Side-chain swaps in a minibinder against a Chitinophaga LytTR-type protein

The site posed a mixed chemical problem: an exposed strand edge needing backbone hydrogen bonds, a greasy helix face needing cover, and a flanking surface carrying both acids and bases. The target was an HTH LytTR-type domain-containing protein from Chitinophaga, and the binder had 91 residues. All structures and binding effects were computed rather than measured, and may be mistaken.

Target sequence: MKIFFEESEAVAASKIKELISAINPGVEVVKITLQDRIPVQRYLVRKGTRLFPVSVNDIAYFYVKDRFSCIRTIDGTEHIIGKSLDDIELEVDSTVFFRANRQFIVNYSSIRQVHACFNGKLKVWLSPGIAEDVIVSRLKAAEFRKWLGE

Starting binder: GPKLKNYSVEMKYNGRYFEIRMQAENEEDLRKKIQQIIEVILFVLGSPEKKKEFQKKVEKVMKENGGRMTLEELKDIAHEHGFTFAVEEVQ

Folding the sequences together gives this model.
């Protein structure tokens, strides 16, 4: 079983490189890895002139506010950080954090409930709460449910 | 002629991380090349149906925007289809 999947992965990786090279010779796929990266463990945040570390274990969710990326800690505190949510998603532990939409990356432990909407979207309630609706699109709903254990 | 810039692109799809190096003349050229890469990955690791669904959304947004699309707009569409990417210009 595992041997067949690994061979399939190698074939798929080779096919991707071949097709990309044929379409765009100047594009190089340097590396393809499975979920085997060491995730970031903390963020250094600033408040005025003060700097202090925030452990990812204390982070309930990341969100966008007024074009800034922000951390919400489990105690309700907000911190501004200098990384985009795209960058953050690429470096956090994906078994713990999920990119719910362009505005939110959520810790599974901060999800209070998930409500199925009639159009196939999911509405997520977080703790600490936030006024904005957290919506997972129809296209990502199945992935989100699987990530939550369905 | 046009000067090519070097880019490092990191992508994530379905638990897999892709490290990609490329050259592009400008942001539109970069966007087109990234779109092509996404389409290949969706076809191989997803399905022909997933590739088509992505292409239809891109075409719709481009039509609404007079035949153009920014990199940020591509990121939005890609994200809805399970793709995340970040781009850095490199030396």
């Amino acid at each position: 079983m595992k041997i067949f999947f690994e061979e399939s992965e190698a074939v798929a990786a080779s096919k991707i490189k071949e097709l990309i090279s044929a379409i765009n010779p100047g594009v190089e796929v340097v590396k393809i890895t499975l979920q085997d990266r060491i995730p970031v463990q903390r963020y250094l945040v600033r408040k005025g002139t003060r700097l202090f570390p925030v452990s990812v274990n204390d982070i309930a969710y990341f969100y966008v506010k007024d074009r800034f990326s922000c951390i919400r800690t489990i105690d309700g505190t907000e911190h501004i950080i200098g990384k985009s949510l795209d960058d953050i998603e690429l470096e956090v532990d994906s078994t713990v954090f999920f990119r719910a939409n362009r505005q939110f990356i959520v810790n599974y432990s901060s999800i209070r409930q998930v409500h199925a909407c009639f159009n196939g979207k999911l509405k997520v309630w977080l703790s600490p709460g936030i006024a904005e609706d957290v919506i997972v699109s129809r296209l990502k709903a199945a992935e989100f449910r699987k990530w939550l254990g369905e | 002629g046009p000067k090519l810039k070097n880019y490092s692109v990191e992508m994530k799809y379905n638990g897999r991380y892709f490290e990609i190096r490329m050259q592009a003349e400008n942001e539109e050229d970069l966007r087109k090349k990234i779109q092509q890469i996404i389409e290949v990955i969706l076809f191989v690791l997803g399905s022909p149906e997933k590739k088509k669904e992505f292409q239809k959304k891109v075409e719709k947004v481009m039509k609404e925007n007079g035949g153009r699309m920014t990199l940020e707009e591509l990121k939005d569409i890609a994200h809805e289809h399970g793709f995340t990417f970040a781009v850095e210009e490199v030396q």

At the start, the binder's second strand paired with the target's edge from E28 to T33. Its first helix lay against target I16, L19, I20 and I23, and its third helix reached target D86 and R102. Each mutant was built on and compared with the incumbent, the best design so far. Swaps always refer to the binder.

1. E80N left predicted affinity about level. In the third helix, E80 had only grazed target L139, and the asparagine grazed target L139 and E143. The charge seemed to contribute little at this fringe. Binder G15 also lost a backbone hydrogen bond to target Q35, at no evident cost.

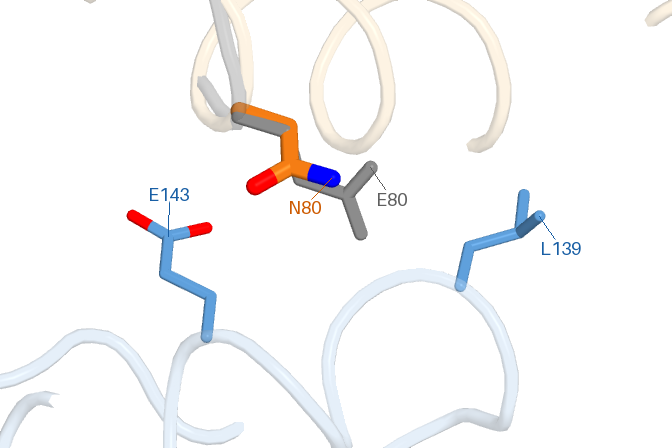
E80N beside target L139 and E143, with the old side chain gray, the new one orange and target residues blue. In every panel, a dashed line is a polar contact in that particular model; the text follows the consensus of the predictions, so the two can differ.

2. With R16H, predicted affinity held steady. This second-strand arginine had formed a salt bridge with target E9. Histidine instead rested against target L34 and Q35 and hydrogen-bonded to the latter's backbone. The pose shifted and some other contacts lapsed, so gains and losses may have cancelled.

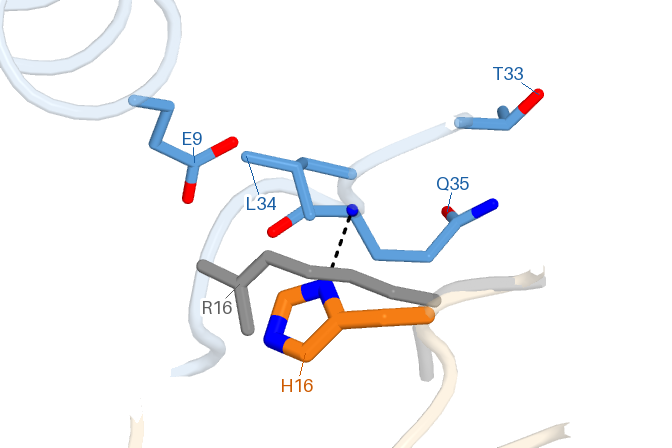
R16H with target E9, T33, L34 and Q35.

3. E72V made no appreciable difference to predicted affinity. The third-helix glutamate had paired with target R102, whereas valine found no lasting partner. Exposed salt bridges often return little more than the cost of shedding water, which may have applied here.

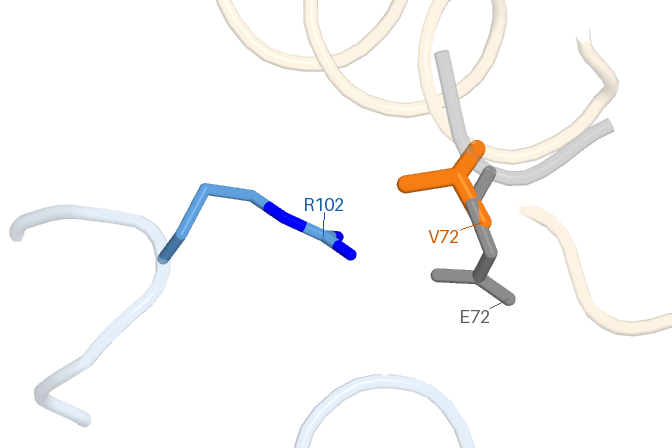
E72V near target R102.

4. Y17R with F18W lowered predicted affinity. On the pairing strand, Y17 had made a backbone hydrogen bond to target T33 and leaned on target R37, while F18 covered target I32. The mutant could not be placed reliably. Charge repulsion or the indole's bulk could have been responsible, but the swaps were not separated.

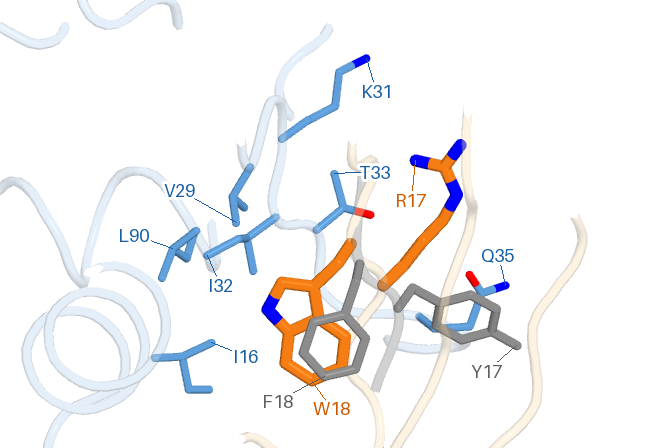
Y17R and F18W with target I16, I32, T33 and Q35.

5. Predicted affinity fell with I37W and L45Q together. Both lay in the first helix, where I37 had met target I20 and V27, and L45 had met target I16. The modelled binding mode became uncertain. Crowding from tryptophan and a polar amide on a greasy surface were both plausible causes.

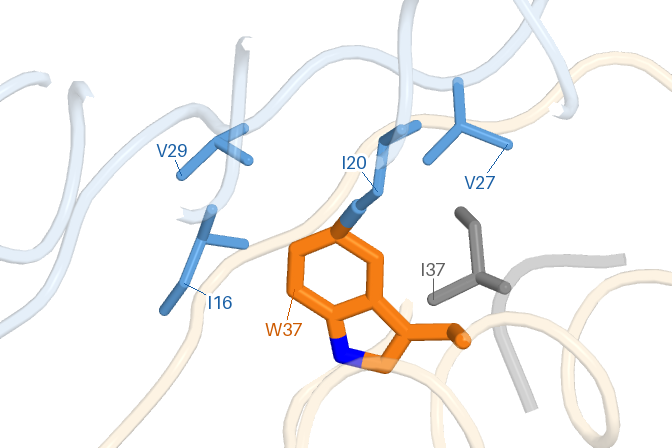
I37W among target I16, I20, V27 and V29.

6. M11I produced no real change in predicted affinity. Neither side chain at this first-strand position kept contact with the target, so one hydrophobic residue apparently served as well as the other.

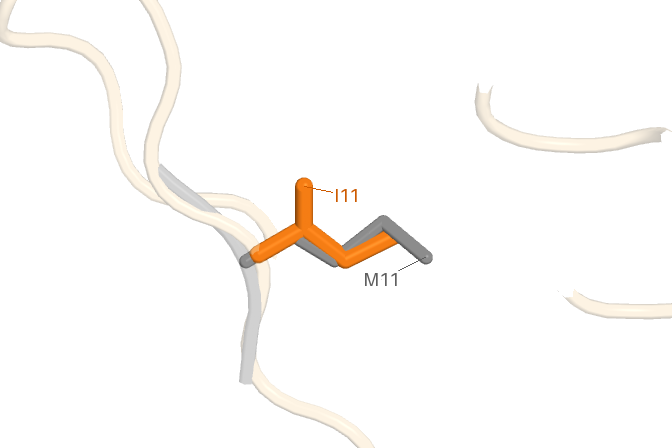
M11I, with no target residue close enough to be drawn.

7. E72A left predicted affinity essentially unchanged. Like valine, alanine gave up the salt bridge to target R102 and replaced it with nothing, and binder Y17 also slipped off target R37. That bridge again appeared dispensable.

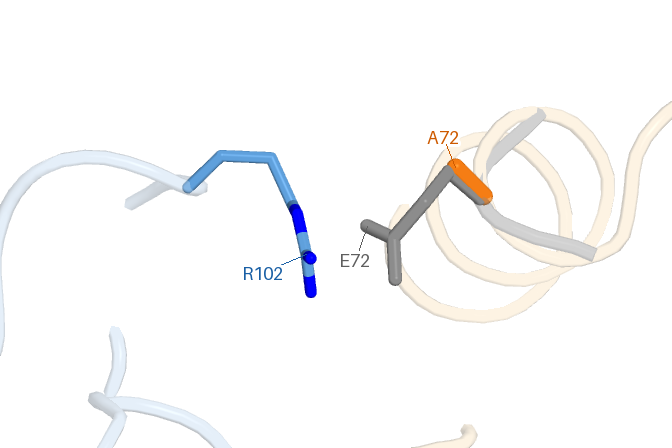
E72A near target R102.

8. F18Y raised predicted affinity. Phenylalanine had touched target I32, while tyrosine kept that contact and also reached target I16, spanning the target's strand and helix. The slightly longer side chain may have filled this junction better, though no hydrogen bond appeared for its hydroxyl. Binder Q36 lost its hydrogen bond to target N24. This mutant became the incumbent.

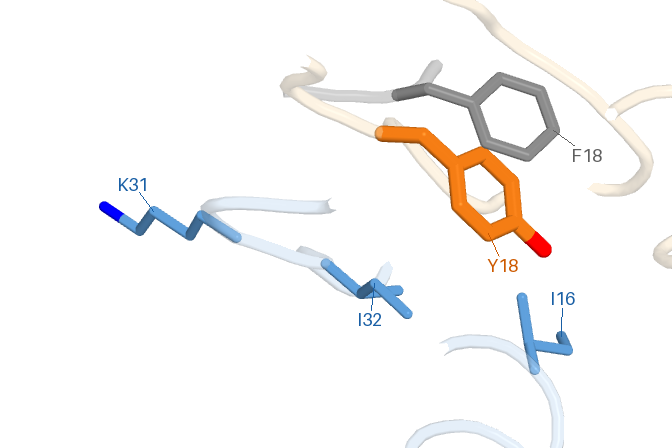
F18Y with target I16, K31 and I32.

9. For Y18Q with E19A, predicted affinity dropped. Glutamine retained target I32 but not I16. Alanine kept the backbone hydrogen bond to target K31 but lost the one to V30, along with the glutamate's packing against K31. Binder I20 and I37 also parted from target V29 and V27. The strand seemed to have loosened, through either swap or both.

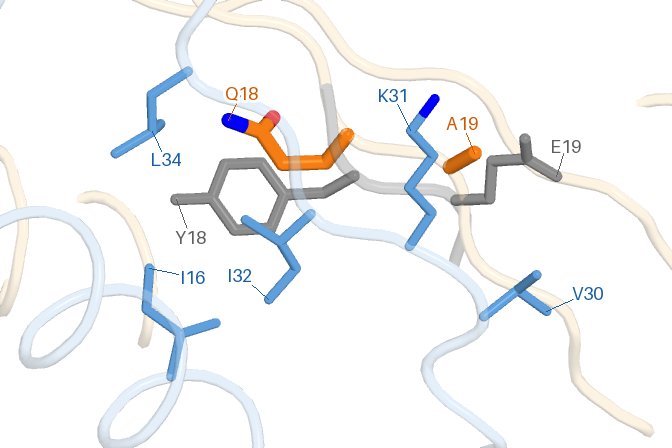
Y18Q and E19A with target I16, V30, K31 and I32.

10. V40M brought predicted affinity down. The first-helix valine had nestled among target I16, L19 and I20. Methionine kept L19 and I20 but traded I16 for I23, suggesting that a longer chain, even a nonpolar one, fitted this spot poorly.

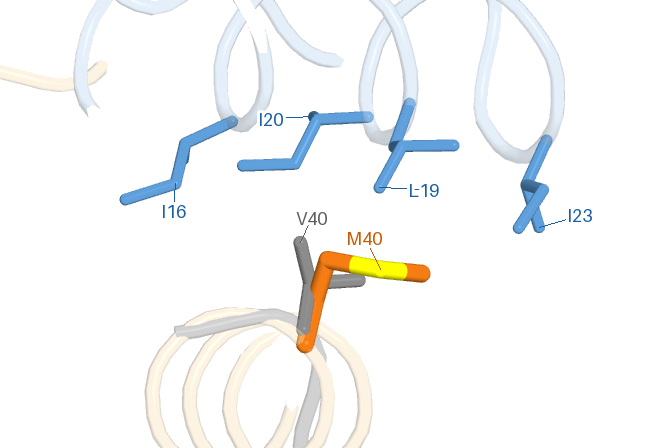
V40M against target I16, L19, I20 and I23.

11. Predicted affinity declined with Y17Q plus E19R. Glutamine hydrogen-bonded to target Q35 but gave up the tyrosine's contact with target R37 and its hydrogen bond to the backbone of target L90. Arginine leaned on target V30 rather than K31, whose like charge may have repelled it. Strand pairing survived, which pointed to the side chains without singling out either.

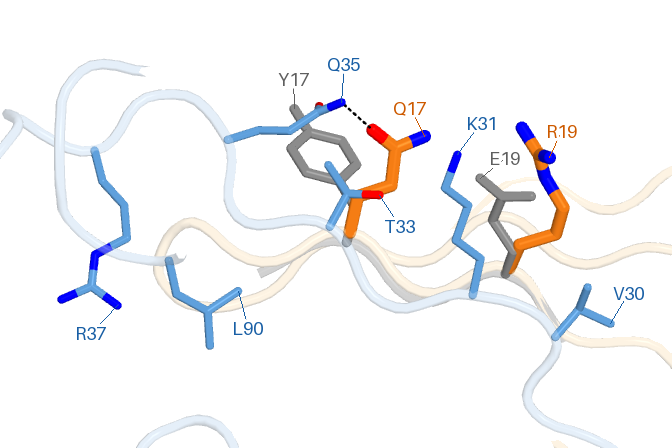
Y17Q and E19R with target V30, K31, Q35, R37 and L90.

12. V40K reduced predicted affinity. Lysine abandoned target I16, L19 and I20 and touched only I23, while binder I20 and V44 lost target V29 and A12. A long, charged side chain probably could not settle into the valine's nonpolar seat.

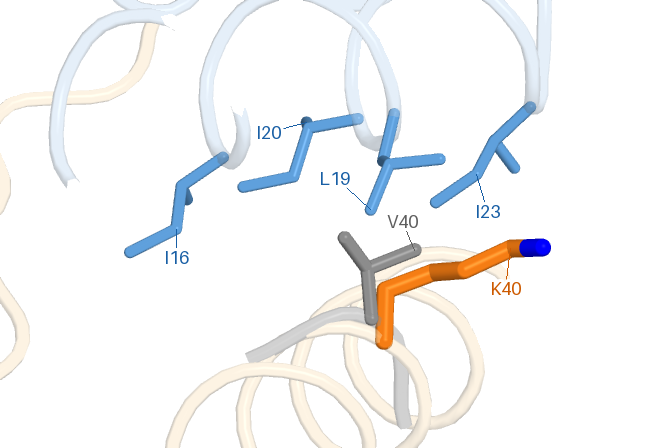
V40K against target I16, L19, I20 and I23.

13. Under R16Y, predicted affinity fell. Tyrosine kept the arginine's contact with target I32 and lay against target E9 without a salt bridge, and binder Y18 lost target I16. Histidine had shed the same bridge harmlessly in the starting design, so the larger ring may have mattered more than the missing charge.

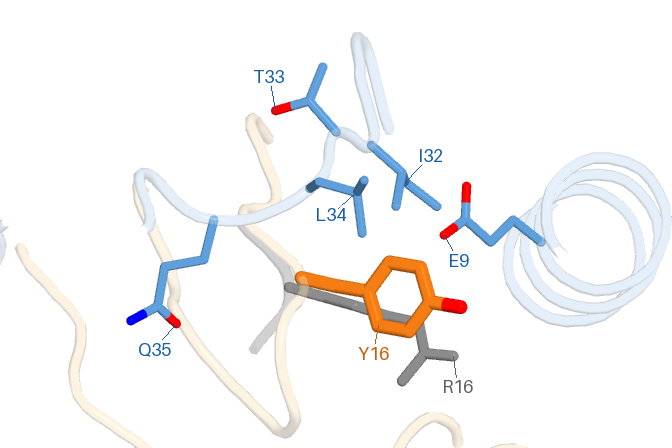
R16Y with target E9, I32, L34 and Q35.

14. E80R sent predicted affinity sharply down. The glutamate had merely brushed target E143, yet with arginine no dependable complex was modelled. Asparagine had been tolerated here, and the contacts did not explain so large a fall.

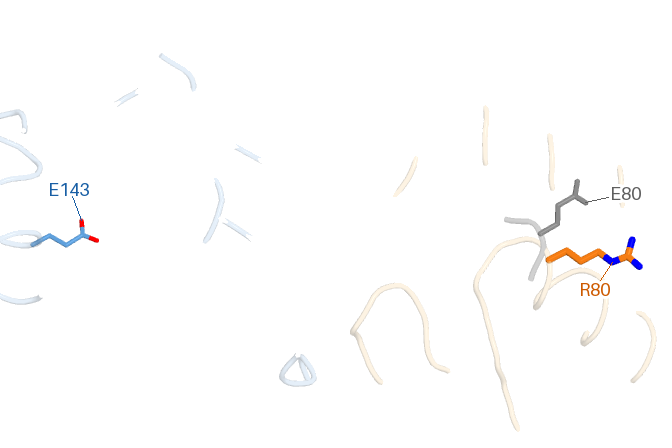
E80R near target E143.

15. K12E with I20K caused a steep fall in predicted affinity. First-strand K12 had lightly touched target Q35 and L90, and second-strand I20 had rested on target V29. The mutant's placement was uncertain. Burying a lysine against that valine would be costly, but the charge reversal at position 12 could also have contributed.

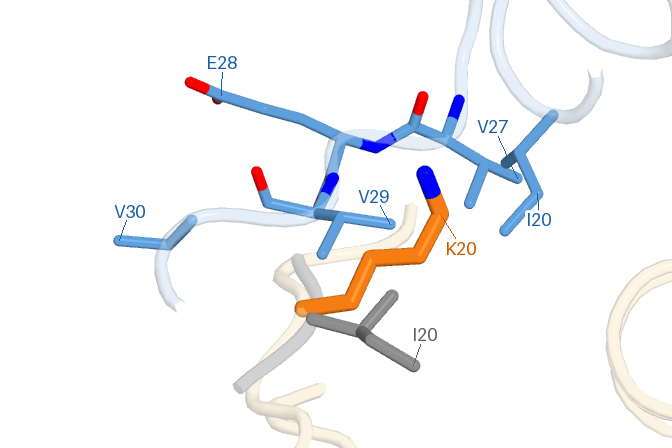
I20K with target I20, V27 and V29.

16. V40W lowered predicted affinity. Like lysine, tryptophan left target I16, L19 and I20 for I23 alone, and binder V44 lost target A12. Methionine, lysine and tryptophan differed in polarity but were all larger than valine, making size the likeliest shared problem.

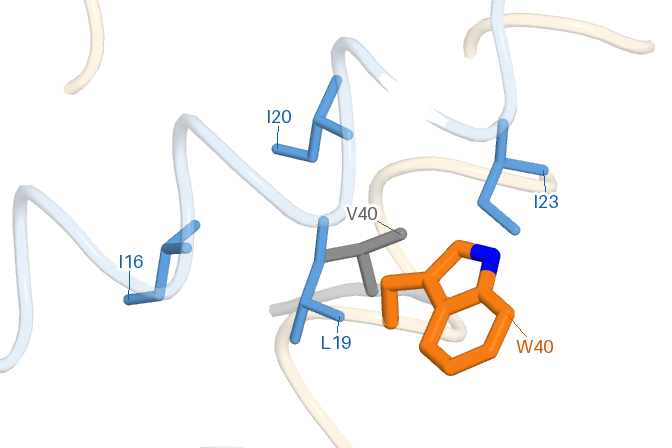
V40W against target I16, L19, I20 and I23.

17. Predicted affinity rose with E10R and R21K. First-strand E10 had sat near the like charge of target D87, and arginine formed a salt bridge there while still touching target L90. K21 preserved the old backbone hydrogen bond to target E28 and contact with target V30. Binder K12 gained a hydrogen bond to the backbone of target L90, while binder Y18 lost target I16. Turning repulsion into attraction was the natural explanation, though neither swap was tested alone. Both passed into the incumbent.

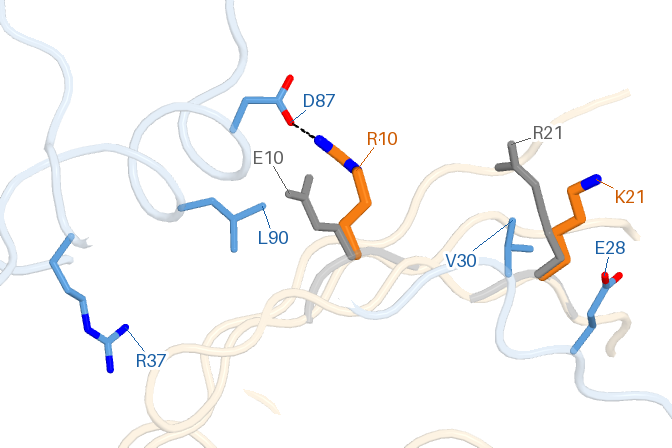
E10R and R21K with target E28, V30, D87 and L90.

18. E19L increased predicted affinity. Leucine retained the backbone hydrogen bonds to target V30 and K31 but rested its side chain on V30 instead of K31. Arginine had made the same move in a poorer double mutant, so the benefit plausibly came from matching valine with a nonpolar neighbour. Among other shifts, binder K12 and D76 gained salt bridges to target E89 and R102. The swap was kept.

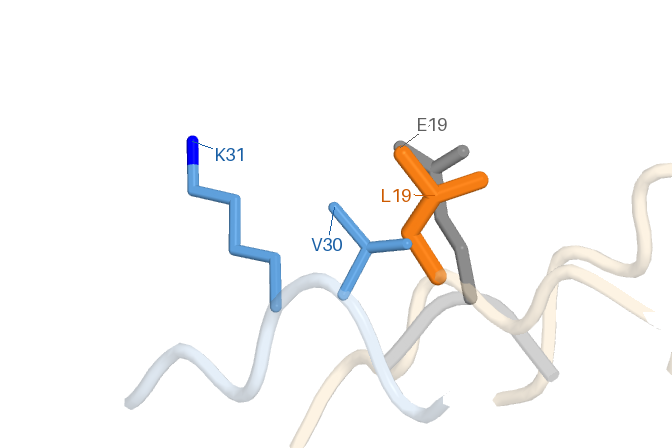
E19L with target V30 and K31.

This last incumbent was the best design overall. It carried E10R, F18Y, E19L and R21K, and its predicted affinity stood far above that of the start. In its confidently modelled interface, binder Y18 again touched both target I16 and I32.

Final binder: GPKLKNYSVRMKYNGRYYLIKMQAENEEDLRKKIQQIIEVILFVLGSPEKKKEFQKKVEKVMKENGGRMTLEELKDIAHEHGFTFAVEEVQ

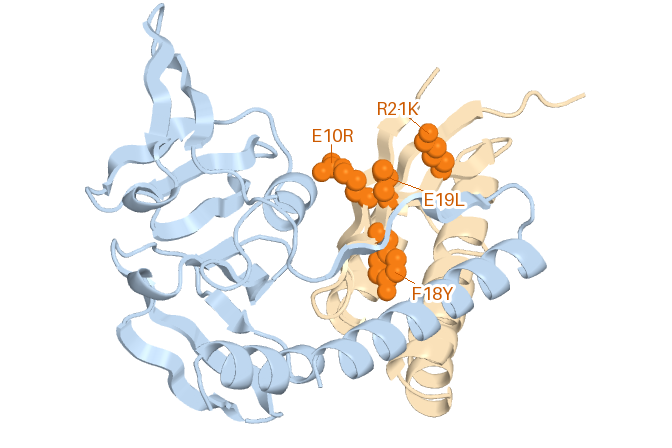
The final complex, with the target pale blue, the binder pale orange and side chains that differ from the start as orange spheres.

Overall, the predictions favored a binder strand paired with target E28 to T33, with tyrosine at binder position 18 spanning target I16 and I32, and leucine at 19 against target V30. They favored compact valine at binder position 40, among target I16, L19 and I20. Binder Y17, I20, I37 and L45 supplied further packing and looked worth keeping, although each was replaced only alongside another swap. At the rim, a positive residue at binder position 10 appeared to suit target D87, whereas the salt bridge from binder E72 was optional. The predictions disfavored large side chains at 40, tyrosine at 16 and arginine at 80 and, less certainly, polar or charged replacements within the hydrophobic contact surface.